# Editing a minibinder against a bacterial ligase

The target is UDP-N-acetylmuramoylalanyl-D-glutamyl-2,6-diaminopimelate--D-alanalanyl ligase from Gammaproteobacteria.

Target sequence: MISVTLSKIADVLGAEHRGADLTLDTVITDTRKVTPGCLFVALKGERFDAHDFADKAKANGAGALLVSRPLDIDLPQVIVKDTRQAFGQLAAWVRMQVPARWWR

Starting binder sequence: ESKMERFLLKMKETLENMKERLEERGGGDPEIARIIEEIEKLLEEIDRILEEEGDEKAADKIFDEVFDFGLKYIDYAEDELADFLQFLFNFPD

Modelled complex:
Amino acid sequence: MISVTLSKIADVLGAEHRGADLTLDTVITDTRKVTPGCLFVALKGERFDAHDFADKAKANGAGALLVSRPLDIDLPQVIVKDTRQAFGQLAAWVRMQVPARWWR
Amino acid sequence: ESKMERFLLKMKETLENMKERLEERGGGDPEIARIIEEIEKLLEEIDRILEEEGDEKAADKIFDEVFDFGLKYIDYAEDELADFLQFLFNFPD
């Protein structure tokens, strides 16, 4: 089981961290799948910008946001230049946390 | 089911879901066709490894290849990558 703090995520991404720290259980990109204590990652699509749904993510129990601009929402936030690139960087880091021999 | 089998089966499930979704979307788009072809190659390799018990080296390699594939095509794979990350967060030590 992998557990990571928002401050550690900010360090990994080289990004600004606003607000409180917390331990995150998962990463979610879809507001309909938000679970309590998740990191909601706001990705921009061709037709929709998920930054516009951050209020819904909070209402559904998100614990923190990964965003490309500061939002006026009372949740801790990590602010990056490009959330899709940051999501990929975070995924690569999580992959490295899986021990090479753990299935032995 | 071993831990290695659980990883391999989850990767297979994730790639199959992505393939199905892209087939619904793709309607003759050559980029989507190339992505589906890459998925099929990855699925074939996963199936081979599942049949060959205890091939941890091949399993490590395919794990990296599937993950790199998801990152390469992140514009098409956001939901699947997020689902796989959720699996990793919950995987027992």

All structures and binding effects described here are computed, not measured.

## Candidate 1: Ile74Tyr

Ile74Tyr is expected to reduce affinity, so the starting design remains the baseline, the best design so far. In binder helix 4, Ile74 rests against target Arg84. Tyrosine also reaches target Phe87, while binder Phe89 loses touch with target Thr26. The larger, more polar ring may fit poorly despite its extra reach.

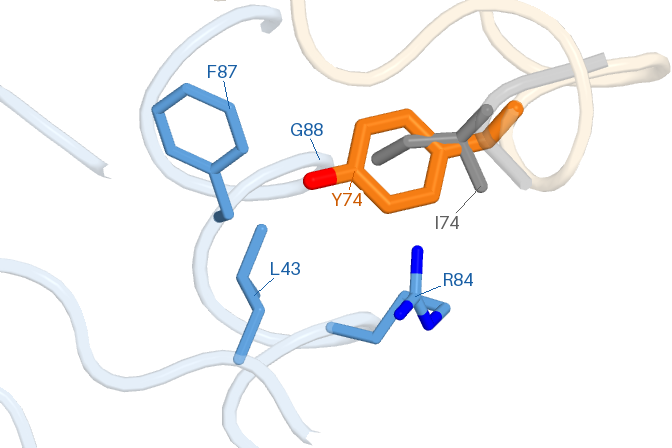
Ile74Tyr, with the old side chain gray, the new one orange, and target Leu43, Arg84, Phe87 and Gly88 blue. Only one of the repeated predictions is pictured each time, with dashes for its possible hydrogen bonds; the text follows the consensus of the predictions, so the two can differ.

## Candidate 2: Phe63Met

With Phe63Met, affinity is expected to fall, and the edit is dropped. Phe63, in binder helix 3, lies against target Arg95, Val98 and Trp103, whereas methionine meets only Trp103. A flexible chain may fill this space less well than a rigid ring.

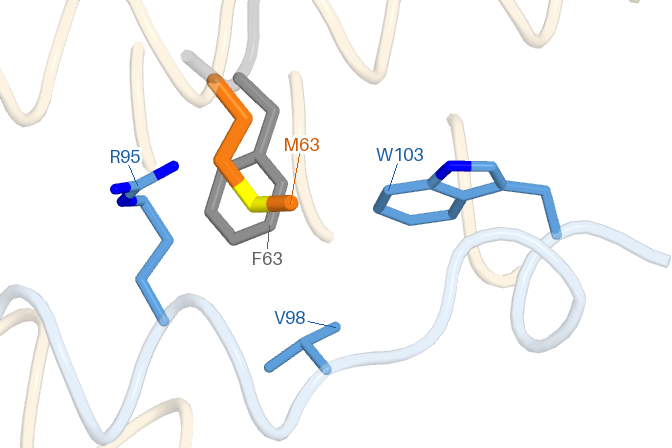
Phe63Met beside target Arg95, Val98 and Trp103.

## Candidate 3: Leu88Ile

Leu88Ile is expected to reduce affinity, so leucine stays. This helix 4 position trades target Val94 and Val98 for Trp102, and binder Lys3, Phe63 and Phe89 also lose some packing. Isoleucine matches leucine in size but branches nearer the backbone, which suggests that shape matters here.

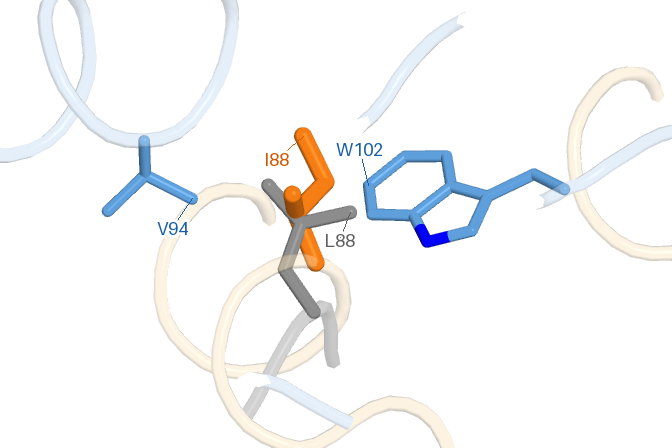
Leu88Ile near target Val94 and Trp102, with the old binder overlaid on the new pose.

## Candidate 4: Ala82Lys

A large reduction in affinity is expected from Ala82Lys, which is discarded. In binder helix 4, Ala82 only grazes target Val27, Thr29 and Phe87. With lysine, the binder cannot be placed reliably, so the new contacts are unknown. Plausibly, there is too little room for a long, charged side chain.

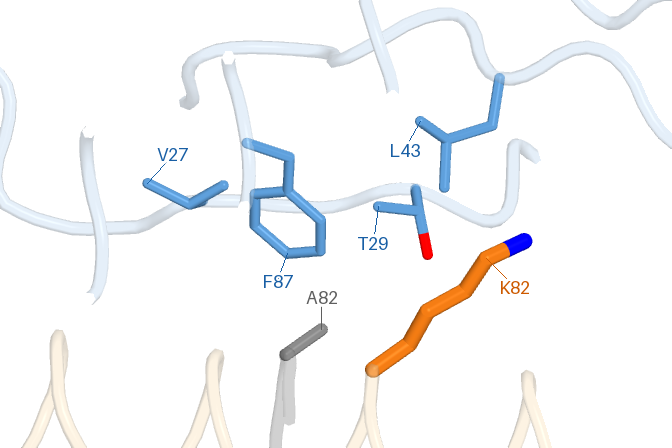
Ala82Lys with target Val27, Thr29, Leu43 and Phe87.

## Candidate 5: Asp79Arg

Asp79Arg is expected to leave affinity about the same, and the baseline stands. The helix 4 aspartate brushes target Thr29, while arginine brings its positive charge near target Arg32 and Lys33. Exposure to water may soften the repulsion between these like charges.

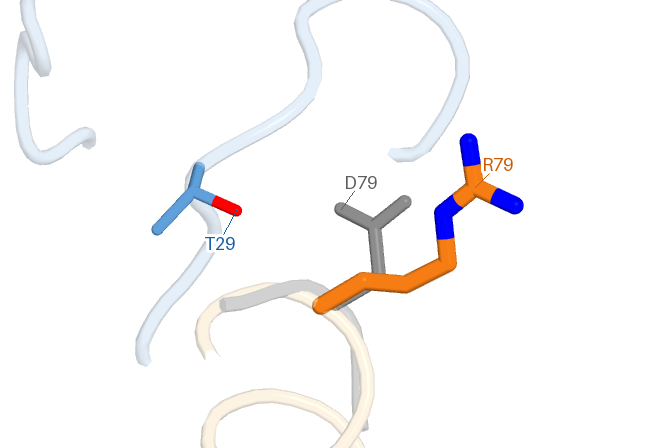
Asp79Arg next to target Thr29.

## Candidate 6: Phe63Ile

Little change in affinity is expected from Phe63Ile, so phenylalanine stays. Isoleucine holds on to target Arg95 and Trp103 but not Val98, and binder Gln86 gains a hydrogen bond to the backbone of target Asp25. An aromatic ring seems dispensable here, perhaps because isoleucine is also hydrophobic and is stiffer than methionine.

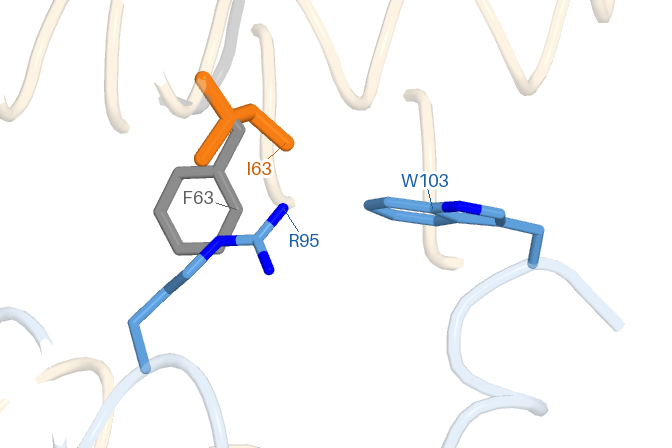
Phe63Ile near target Arg95 and Trp103, with the old binder overlaid on the new pose.

## Candidate 7: Met4Arg

Met4Arg is expected to enhance affinity and joins the baseline. In binder helix 1, methionine touches only target Trp103. Arginine keeps that contact, lies against target Arg104 and forms a hydrogen bond between its backbone and that of target Trp102. Elsewhere, binder Asp93 swaps a hydrogen bond to target Met1 for a salt bridge with target Arg101. The benefit may come from a broader fit along the target's C-terminal end, since that positive stretch offers arginine no opposite side-chain charge.

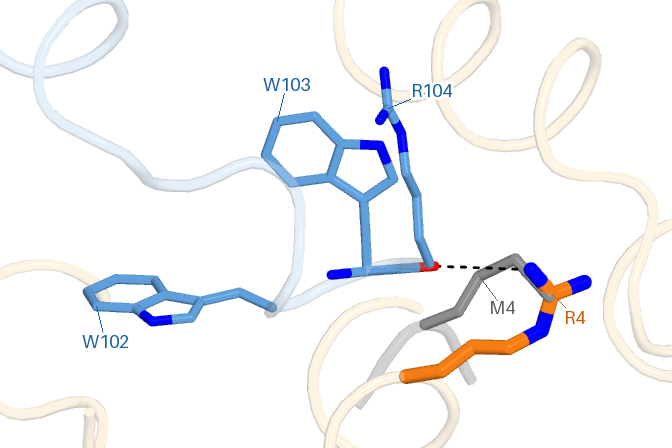
Met4Arg alongside target Trp102, Trp103 and Arg104.

## Candidate 8: Asp60Ser

Asp60Ser leaves expected affinity essentially unchanged and is not kept. In the current baseline, this helix 3 aspartate makes a hydrogen bond to target Trp103 and a salt bridge with target Arg104. Serine simply rests against Trp103. The lost polar interactions may be worth little because water competes for them.

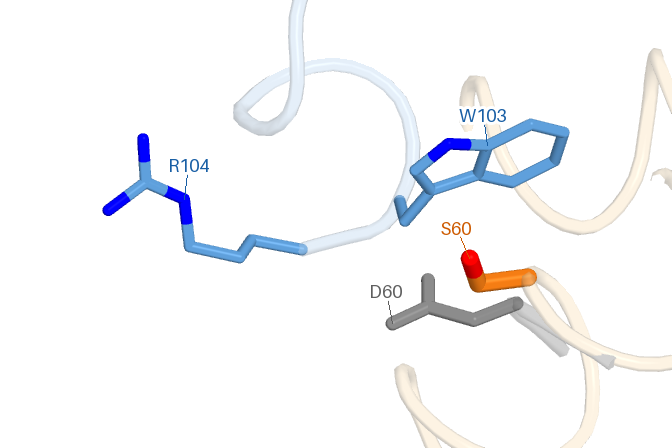
Asp60Ser with target Trp103 and Arg104.

## Candidate 9: Leu88Glu

Leu88Glu is expected to reduce affinity sharply and is rejected. Leucine sits among target Val94, Val98 and Trp102. Glutamate keeps the valines and touches target Arg95 in place of Trp102, without forming a salt bridge. The likely cost is stripping water from a charged group to place it against a hydrophobic surface.

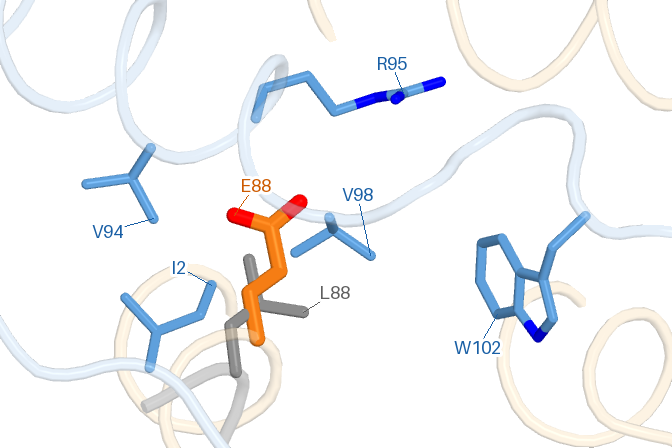
Leu88Glu among target Ile2, Val94, Arg95, Val98 and Trp102.

## Candidate 10: Glu78Ile

For Glu78Ile, the expectation is reduced affinity, and the baseline holds. The helix 4 glutamate touches target Leu43 and forms a salt bridge with target Arg84. Isoleucine keeps Leu43 and gives up the bridge, and it meets target Phe87 as binder Ile74 loses that contact. Its branched bulk may disturb the neighboring packing.

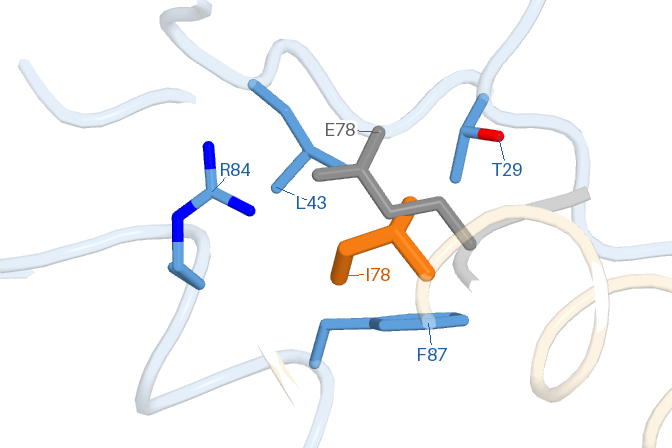
Glu78Ile near target Thr29, Leu43, Arg84 and Phe87.

## Candidate 11: Gln86Lys

Enhanced affinity is expected from Gln86Lys, which is carried forward with Met4Arg. Both side chains extend from helix 4 to target Thr26, so the direct contact does not explain the gain. Nearby, binder Asn90 acquires a hydrogen bond to the backbone of target Asp25. A positive charge may suit the surroundings of that aspartate, though no salt bridge appears.

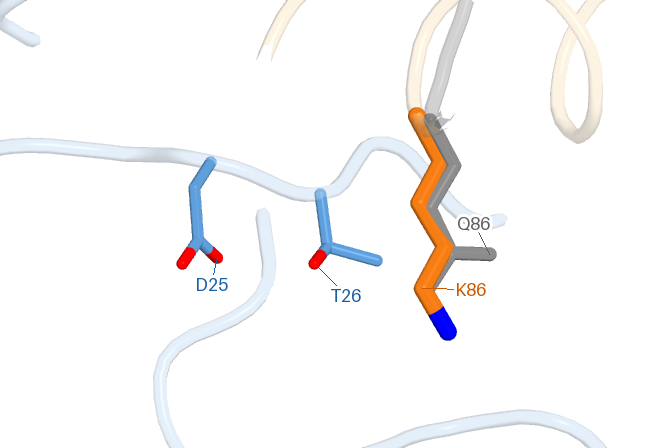
Gln86Lys beside target Asp25 and Thr26.

## Candidate 12: Glu56Ser

Glu56Ser is expected to make little difference to affinity and is set aside. At this helix 3 position, serine touches target Arg104 just as glutamate does. Neither the length nor the charge of glutamate appears essential.

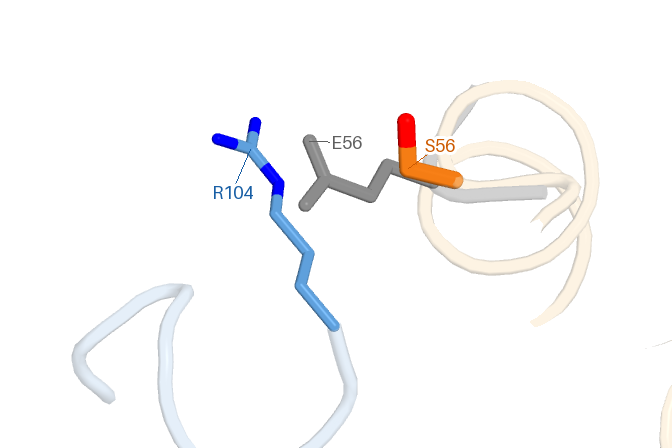
Glu56Ser next to target Arg104.

## Candidate 13: Glu78Ala

With Glu78Ala, expected affinity stays about level, and glutamate is retained. Alanine loses the salt bridge to target Arg84 and only skims target Thr29, Leu43 and Phe87. The bridge therefore seems dispensable, which points to shape as the likelier problem with isoleucine here.

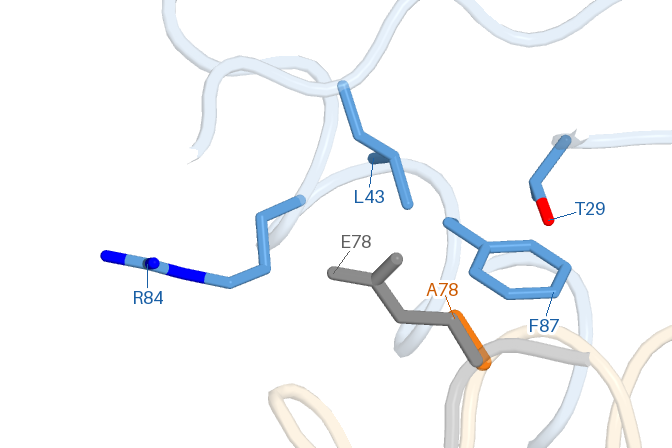
Glu78Ala with target Thr29, Leu43, Arg84 and Phe87.

## Candidate 14: Phe63Met

Made on the updated baseline, Phe63Met is again expected to reduce affinity and is dropped. This time methionine preserves the contacts with target Arg95, Val98 and Trp103, although binder Asp60 and Asp93 lose their salt bridges to the target. Touching the same residues need not mean fitting them equally well, and methionine's flexibility remains a plausible cost.

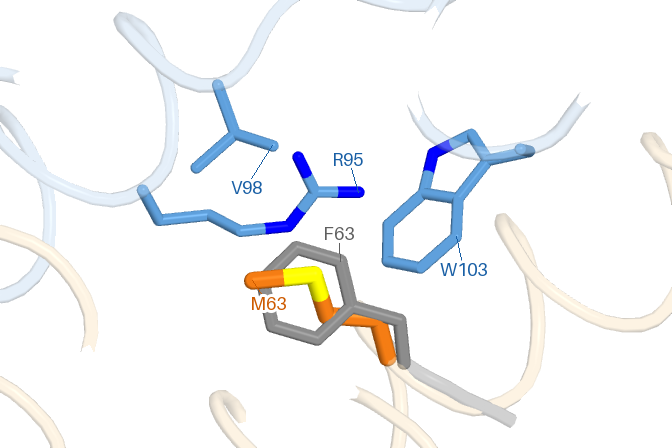
Phe63Met against target Arg95, Val98 and Trp103.

## Candidate 15: Phe89Leu

Phe89Leu is expected to enhance affinity and enters the baseline. In binder helix 4, phenylalanine contacts target Ile2, Val4, Asp25, Val27 and Val94. Leucine keeps all but Val27 and adds a backbone-to-backbone hydrogen bond with Ile2, while binder Asn90 settles against Asp25. The smaller hydrophobic side chain may let the two backbones approach more closely.

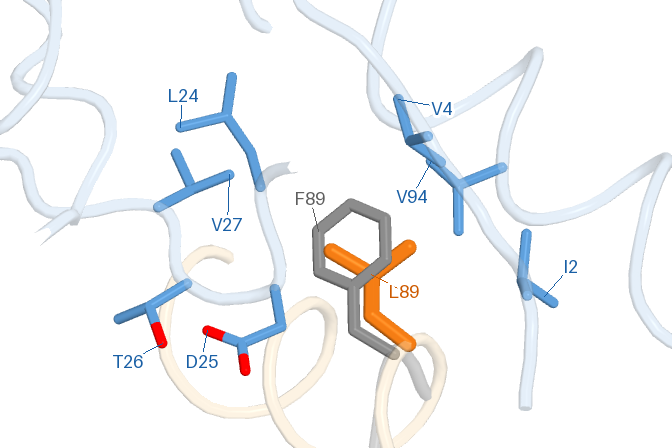
Phe89Leu among target Ile2, Val4, Asp25, Val27 and Val94.

## Candidate 16: Asp55Ser

No appreciable change in affinity is expected from Asp55Ser, and it is not adopted. Neither side chain at this binder loop position makes lasting contact with the target. The salt bridge to target Arg104 passes from binder Asp60 to Glu56, apparently an even trade.

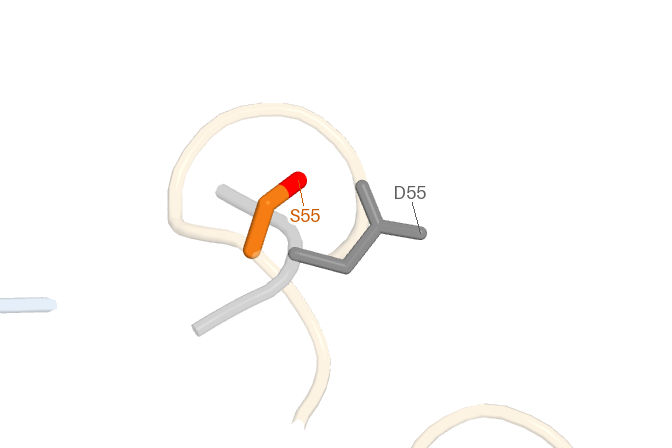
Asp55Ser, with no target residue close enough to draw.

## Candidate 17: Leu71Met

Leu71Met is expected to reduce affinity, so leucine remains. Either side chain reaches from helix 3 to target Gly88, but with methionine, binder Phe63 loses contact with target Val98. Glycine has no side chain, and compact leucine may cover that shallow surface better.

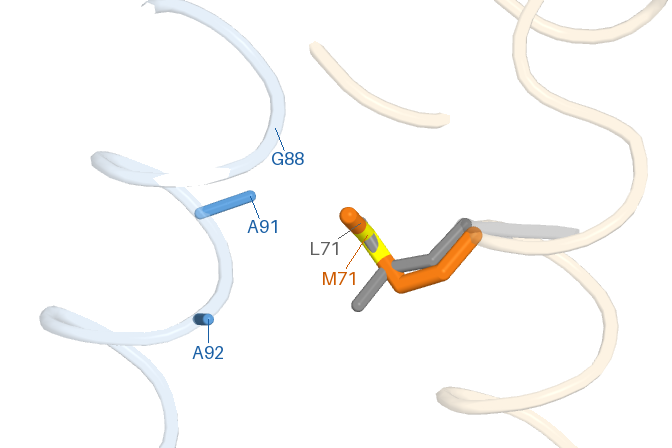
Leu71Met near target Gly88, Ala91 and Ala92.

## Met4Arg+Gln86Lys+Phe89Leu

The best design overall is candidate 15, carrying Met4Arg+Gln86Lys+Phe89Leu. Together these edits are expected to enhance affinity greatly over the start, and the interface is predicted with confidence.

Final binder sequence: ESKRERFLLKMKETLENMKERLEERGGGDPEIARIIEEIEKLLEEIDRILEEEGDEKAADKIFDEVFDFGLKYIDYAEDELADFLKFLLNFPD

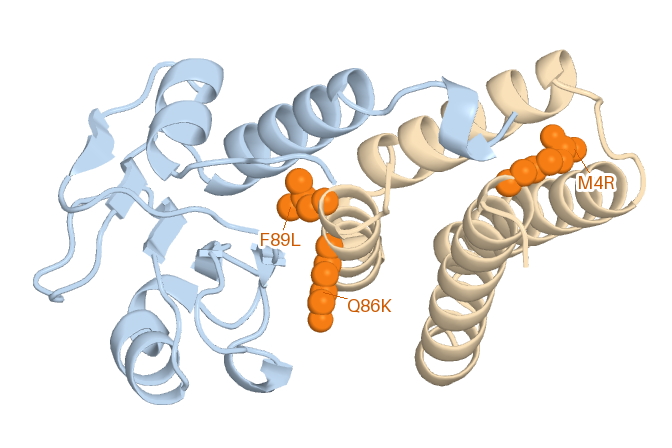
The final complex, with the target pale blue, the binder pale orange, and the side chains changed by Met4Arg+Gln86Lys+Phe89Leu as orange spheres.

## What this target wants from a binder

The predictions favor a hydrophobic face along the target surface running from Phe87 to Trp103. Binder Phe7, Phe63, Phe67, Leu71, Ile74, Leu81, Leu85 and Leu88 supply it, though only some were varied. Shape appears to count: the preferred side chains are leucine at 71 and 88, isoleucine at 74, and phenylalanine or isoleucine at 63.

Around that face, the predictions favor binder Arg4 against target Trp103 and Arg104, binder Lys86 beside target Thr26, and binder Leu89 against target Ile2 and Val4. Binder Asp64 and Asp75 form salt bridges with target Arg95 and Arg84 respectively, but their importance is untested. The acidic side chains at binder positions 55, 56, 60, 78 and 79 can each be replaced with little expected change in affinity.

The predictions most strongly disfavor lysine in place of the small binder Ala82 and a negative charge at position 88. They also weigh against methionine at 63 or 71, tyrosine at 74, and isoleucine at 78 or 88.